User: The target is small ribosomal subunit protein eS24 from Thermoproteota, possibly just one domain of it, and the binder is an antibody Fv.

Target: MNIVLLEQKLGKVGYTSNIAEGVTATVVDEKLNKLLGRLEVIILIDHMTTGTPSRATIRDFVARLYDIDPQLVIVKEILSEFGRGRSKAHIHIYESFERLRLLEPKYILRRHGIQV

Starting design: VH: DVQLQESGPSLVKPSQTLSLTCSVTGDSITNGLWSWIRKFPGNRLEYMGYVRYSRSADYNPSLKSRISITRDTSKNQYYLDLNSVTTEDTATYYCANRAGSYWGQGTLVTVSA VL: DIVLTQSPATLSVTPGNSVSLSCRASQSIENGLHWYQQKSHESPRLLIKAASYLASGIPSRFSGSGSGTDFTLSINSVETEDFGMYFCQQMQPPLSTFGGGTKLEIK

How does this design sit?

Expert: All structures and outcomes here are computed, with effects judged from interface scores and none measured by experiment. Numbering runs sequentially along each chain.

The Fv lies mainly across the target's strands. Heavy R52, Y53 and S54 gather around target E7, heavy L33 rests on target L10, and heavy N31 and R98 hydrogen-bond to the backbone of target L32 and V13, respectively. Light CDR-L3 covers the target from K12 to T16, CDR-L1 lies over T16, S17, T24 and T26, and CDR-L2 reaches L44 and R86. Each mutant is compared with the template, the best design so far.

User: What does E to N at light position 30 do?

Expert: This mutant is predicted to bind better and becomes the template. Light E30, in CDR-L1, only packs against target S17 and T24. Asparagine keeps that packing and adds a hydrogen bond to target T16, so a short, neutral amide seems to suit these hydroxyl-bearing residues. Elsewhere, heavy R71 gains a salt bridge to target E7 and light N31 bonds to the target's L44 backbone, while heavy R52 loses its bond to target L10.

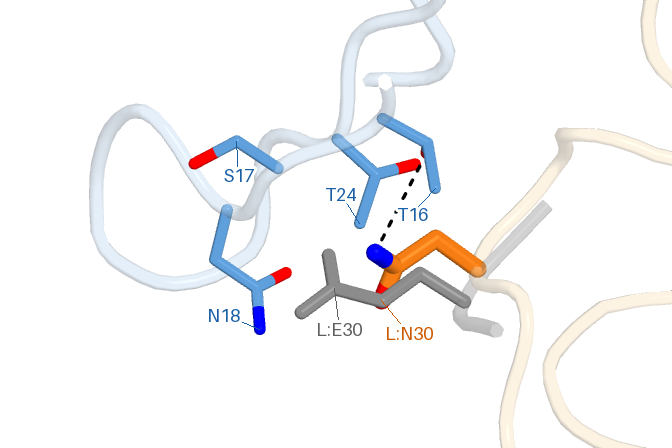
E to N at light position 30 beside target T16, S17 and T24, with the old side chain gray, the new one orange and target residues blue. The close-ups each come from a single predicted structure, whose polar contacts are dashed; some don't hold up in repeat predictions, and the text doesn't count them.

User: And N to Y at light position 31?

Expert: It is far inferior by the score. Light N31 hydrogen-bonds to target T26 and the L44 backbone while lying against D46. With tyrosine, no reliable pose emerges, perhaps because a bulky ring cannot reproduce the amide's close polar fit.

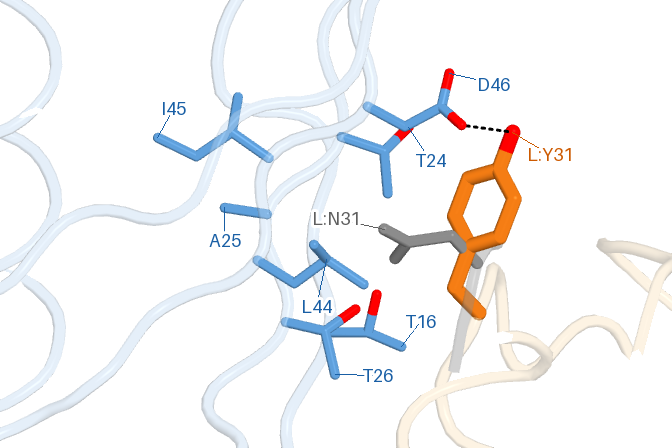
N to Y at light position 31, with target T26, L44 and D46.

User: What about G to A at heavy position 32, R to H at heavy position 98 and Y to F at light position 53 together?

Expert: The score is essentially unchanged, so the template stays. Heavy A32 just brushes target E30. Heavy H98 still packs against target V13 but lacks arginine's bond to its backbone. Light F53 stays against target L44, R86 and S87 without tyrosine's hydrogen bonds. Those bonds may be dispensable, though gains and losses could cancel.

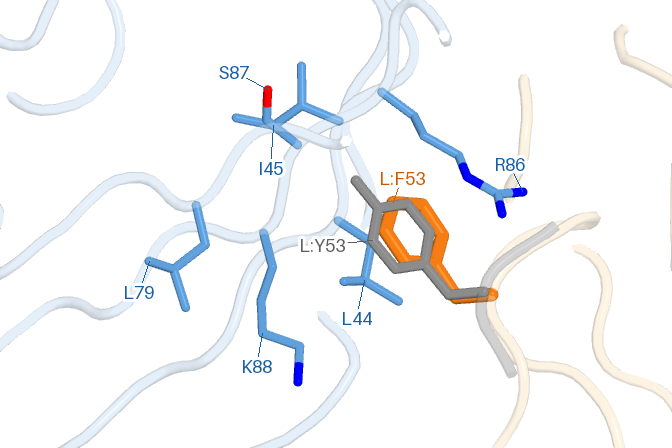
Y to F at light position 53, with target L44, R86, S87 and K88.

User: How does P to Y at light position 94 fare?

Expert: Predicted binding is worse. Light P94 has no lasting target contact, and tyrosine only grazes target K12. Several neighboring and distant contacts disappear, including the heavy R71 salt bridge. Proline may help by shaping CDR-L3.

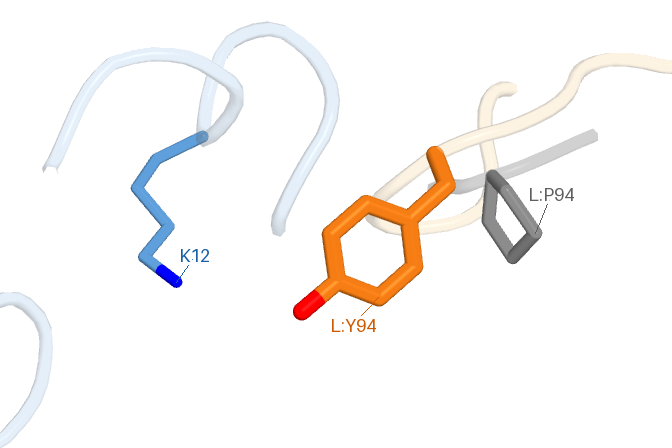
P to Y at light position 94, near target K12.

User: And L to P at heavy position 33?

Expert: The mutant is predicted to bind much worse. Heavy L33, in CDR-H1, packs against target L10 and G11, which proline hardly reaches. It probably removes a useful hydrophobic contact and may also distort the backbone.

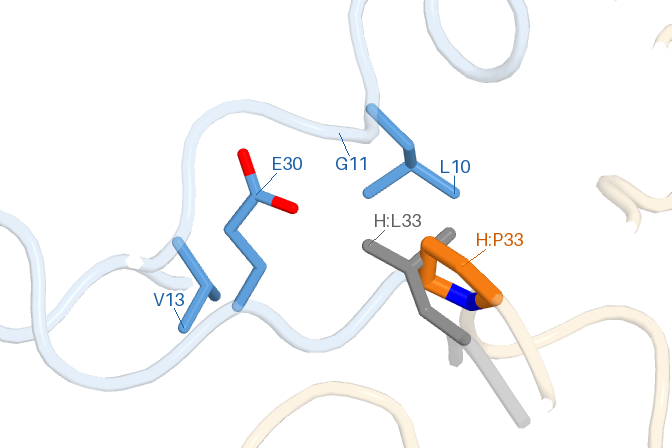
L to P at heavy position 33, with target L10 and G11.

User: Suppose we combine A to Q at heavy position 99, N to Y at light position 31 and P to N at light position 93.

Expert: That is far inferior by the score, with no dependable pose. In the template, heavy A99 touches target D29 and light P93 rests on target G14 and Y15. Light Y31 is this disruptive alone, so the result says little about the other two mutations.

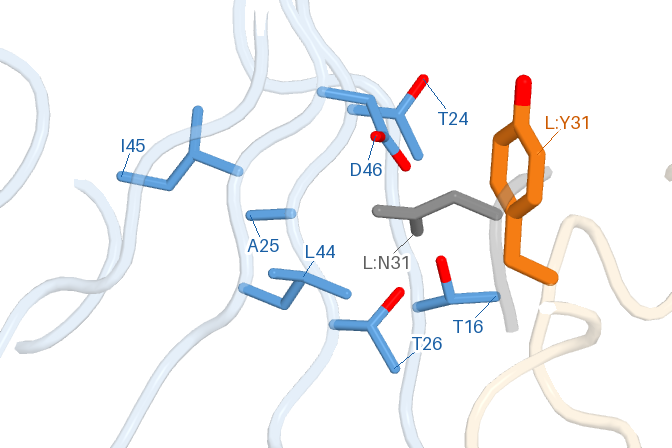
N to Y at light position 31, beside target T26, L44 and D46.

User: What happens with Q to H at light position 92?

Expert: It is predicted to bind worse. Light Q92 skims target G14, Y15 and T16. Histidine settles against T16, but heavy Y53 loses target Q8 and the heavy R71 salt bridge goes. The local contact alone does not explain the decline.

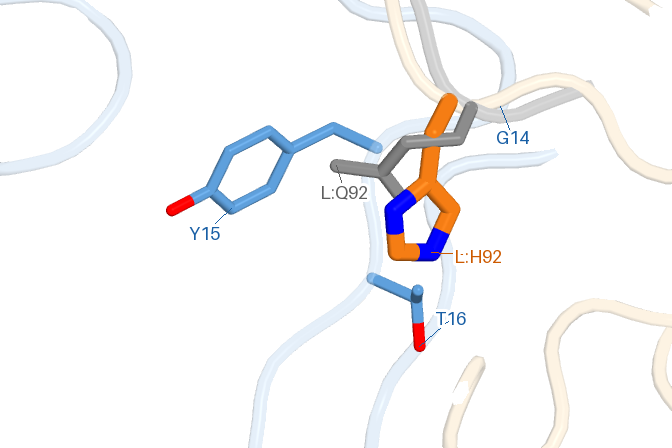
Q to H at light position 92, with target G14, Y15 and T16.

User: And S to L at light position 52?

Expert: By the score, it is greatly inferior. Light S52, in CDR-L2, hydrogen-bonds to target R86 through both backbone and side chain. Leucine keeps only the backbone bond and leans on target D46, while heavy-chain contacts rearrange. A large hydrophobic group likely fits poorly between these charged residues.

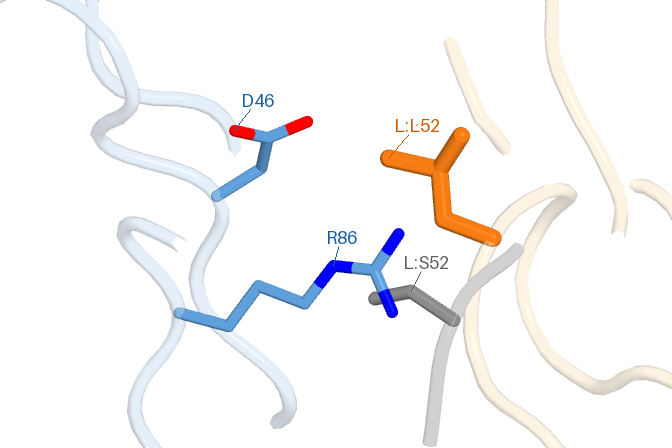
S to L at light position 52, with target D46 and R86.

User: What about D to L at heavy position 27, Y to I at heavy position 53 and S to T at light position 52?

Expert: Predicted binding is far worse, and the Fv finds no reliable placement. In the template, heavy D27 grazes target K31, heavy Y53 lies against target E7 and Q8, and light S52 holds target R86. Threonine retains a hydroxyl, but its effect cannot be separated from the others.

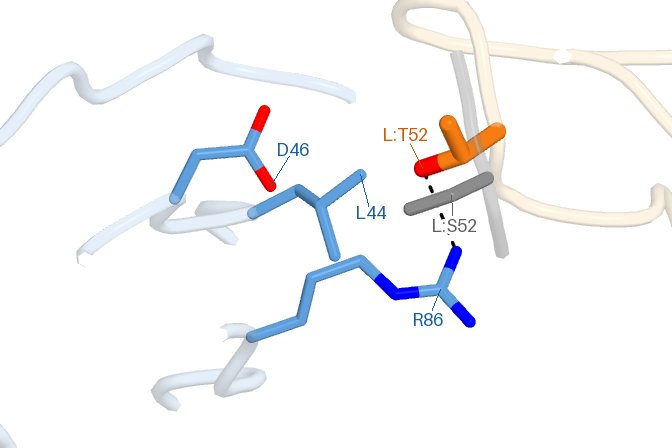
S to T at light position 52, with target L44, D46 and R86.

User: How does N to T at light position 30 compare?

Expert: It is much inferior by the score. Light N30 bonds to target T16 and packs against S17 and T24, whereas threonine yields no trustworthy pose. Both glutamate and asparagine allow docking, so threonine's shorter reach or its branch near the backbone may be responsible.

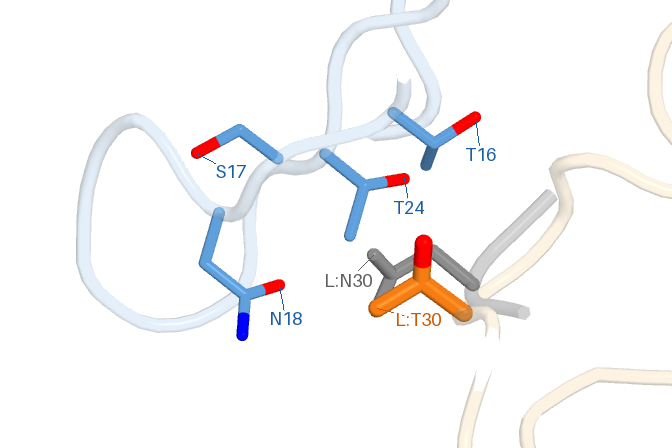
N to T at light position 30, with target T16, S17 and T24.

User: And A to L at light position 50?

Expert: This one is predicted to bind far worse. Light A50 sits against target L44. With leucine the Fv adopts a different pose, placing this residue on target T16 and S17. The original site apparently has little spare room.

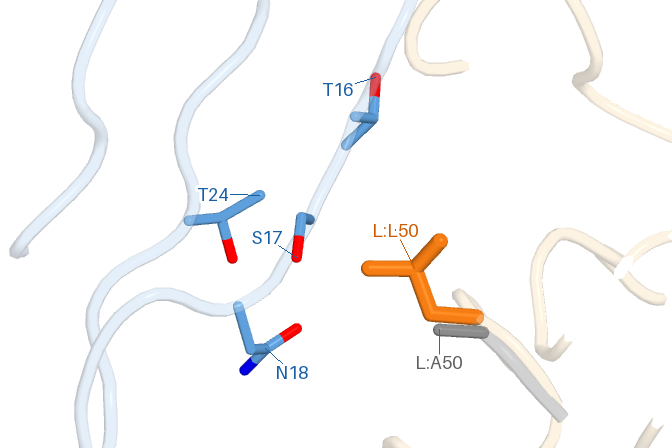
A to L at light position 50, with target T16 and S17 and the old binder overlaid on the new pose.

User: What does L to D at heavy position 33 do?

Expert: The mutant is far inferior by the score. Leucine covers target L10 and G11, while aspartate gives no credible pose. Burying a charge against that nonpolar patch is probably costly. Together with the proline result, this suggests a need for a hydrophobic side chain with enough reach.

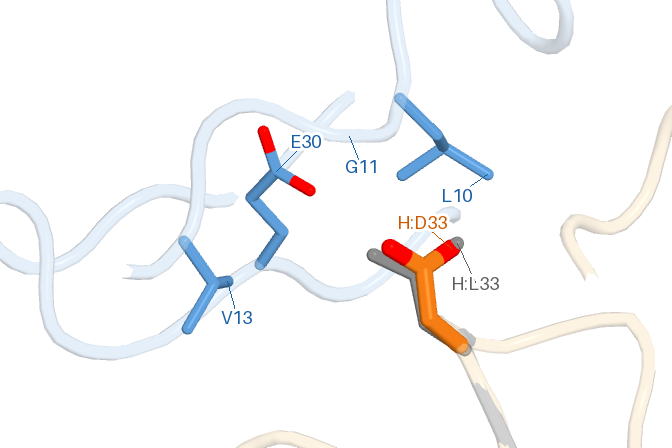
L to D at heavy position 33, with target L10 and G11 and the mutant overlaid on the template's pose.

User: And Y to L at light position 53?

Expert: Predicted binding is worse. Light Y53 spreads over target L44, R86, S87 and K88 and bonds to the target backbone. Leucine keeps only the packing on L44 and K88, and new contacts elsewhere do not compensate. Since phenylalanine is tolerated in a combined mutant, the broad ring may matter more than the hydroxyl.

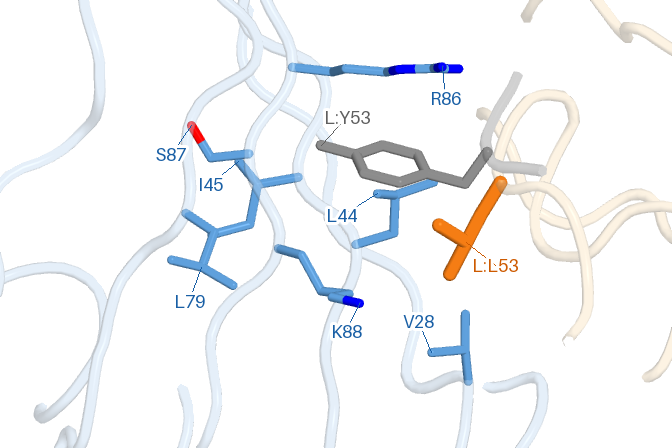
Y to L at light position 53, with target L44, R86, S87 and K88.

User: What about S to R at heavy position 54, A to Q at heavy position 99 and Q to Y at light position 92?

Expert: This mutant is superior by the score, and all three mutations enter the template. Heavy A99, in CDR-H3, merely touches target D29. Glutamine reaches further, packing against target V13 and hydrogen-bonding to D29 and the E30 backbone. Light Y92 turns a glancing contact into packing on target Y15 and T16. Heavy position 54 has no stable contact before or after. The amide and the ring are plausible contributors, but no mutant isolates either.

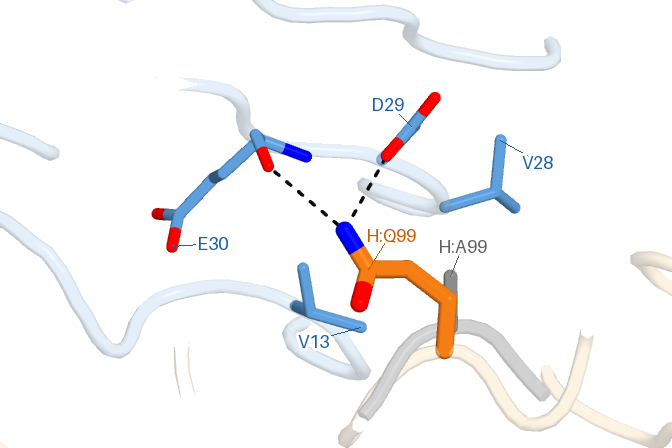
A to Q at heavy position 99, with target V13, D29 and E30.

User: And R to Q at heavy position 52?

Expert: It is predicted to bind much worse. Neither residue holds a lasting target contact here, so direct contacts do not explain this. The pose shifts, heavy T30 loses its bond to target K34, and the contacts with target E7 and Q8 go. Arginine may support the surrounding loops.

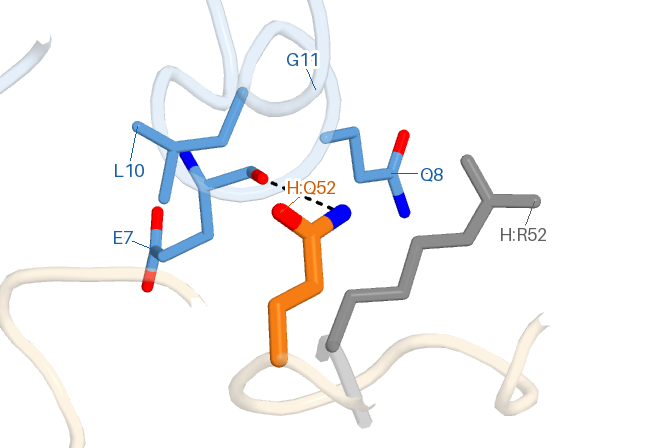
R to Q at heavy position 52, near target E7, Q8 and L10.

User: How about I to V at light position 29, N to Y at light position 31 and K to Y at light position 49?

Expert: The combination is greatly inferior by the score and has no reliable pose. In the template, light I29 grazes target T16, and light K49, a framework residue, packs against target L44. Replacing light N31 could suffice to explain the result, leaving the other two mutations unresolved.

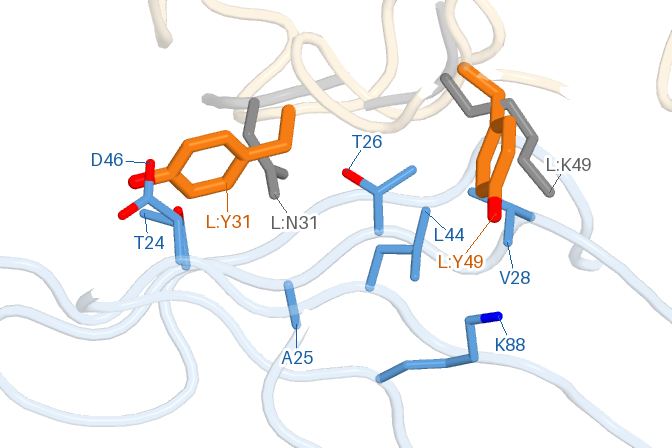
N to Y at light position 31 and K to Y at light position 49, with target T26, L44 and D46 and the mutant overlaid on the template's pose.

User: What does M to L at light position 91 give?

Expert: Worse predicted binding. Both side chains only skim target V13 and G14, but light N31 loses its contacts with target L44 and D46, and light P93 leaves target K12. Flexible methionine may help neighboring loops sit properly in a way branched leucine cannot.

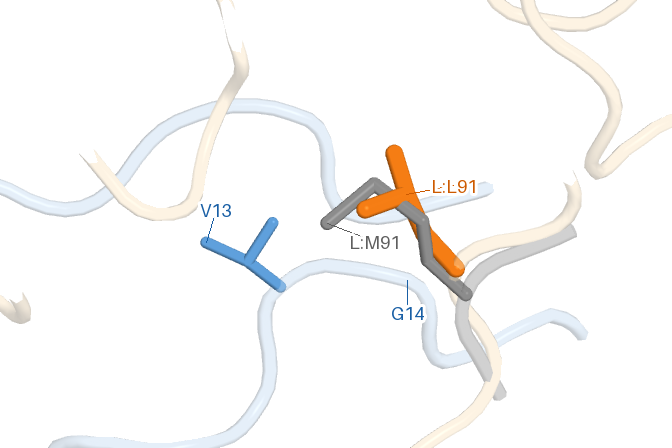
M to L at light position 91, with target V13 and G14.

User: And G to N at heavy position 32, I to V at light position 29 and N to Y at light position 31?

Expert: This mutant is far inferior by the score. Heavy N32 and light V29 keep their predecessors' faint contacts with target L10 and T16, respectively. Light Y31 packs against target T26, L44, D46 and R86 and bonds to D46, but asparagine's bonds to T26 and L44 are gone. So is heavy N31's backbone bond to target L32. The ring may fit only by unsettling other contacts, although the three effects are inseparable.

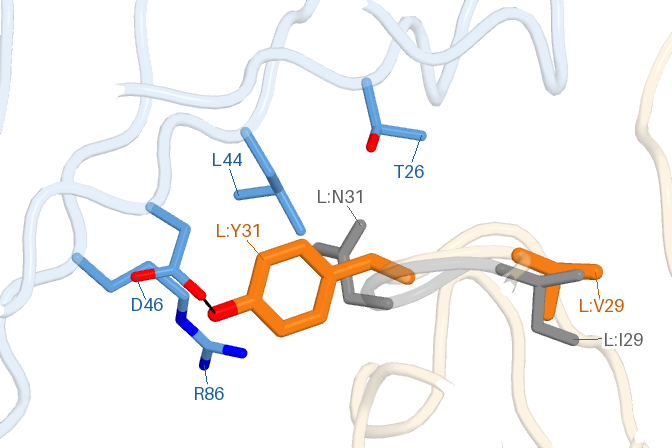
N to Y at light position 31 and I to V at light position 29, with target T26, L44, D46 and R86 and the old binder overlaid on the new pose.

User: Which design is best overall?

Expert: The one carrying E to N at light position 30, Q to Y at light position 92, S to R at heavy position 54 and A to Q at heavy position 99. It is predicted to bind far better than the start, and its modelled interface is confident.

Final design: VH: DVQLQESGPSLVKPSQTLSLTCSVTGDSITNGLWSWIRKFPGNRLEYMGYVRYRRSADYNPSLKSRISITRDTSKNQYYLDLNSVTTEDTATYYCANRQGSYWGQGTLVTVSA VL: DIVLTQSPATLSVTPGNSVSLSCRASQSINNGLHWYQQKSHESPRLLIKAASYLASGIPSRFSGSGSGTDFTLSINSVETEDFGMYFCQQMYPPLSTFGGGTKLEIK

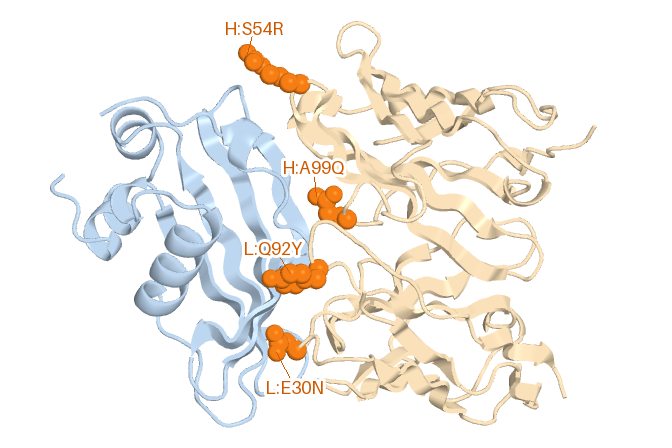
The whole final complex, with the target pale blue, the binder pale orange and side chains that differ from the start as orange spheres.

User: So what does this target want from a binder?

Expert: The predictions favor compact polar side chains along its strands: asparagine at light 30 for target T16, asparagine at light 31 for target T26 and the L44 backbone, and serine at light 52 for target R86. Around target L44, they favor a small residue at light 50 and an aromatic ring at light 53. Target L10 is best met by leucine at heavy 33.

Heavy Q99 against target D29 and E30 and light Y92 against target Y15 and T16 are favored as a set with heavy R54. Heavy R52, light M91 and light P94 seem worth keeping despite little direct contact, as does the salt bridge from heavy R71 to target E7, which many inferior mutants lose.

The predictions argue against added bulk at light 31, 50 and 52, threonine at light 30, leucine at light 53, histidine at light 92, and proline or aspartate at heavy 33.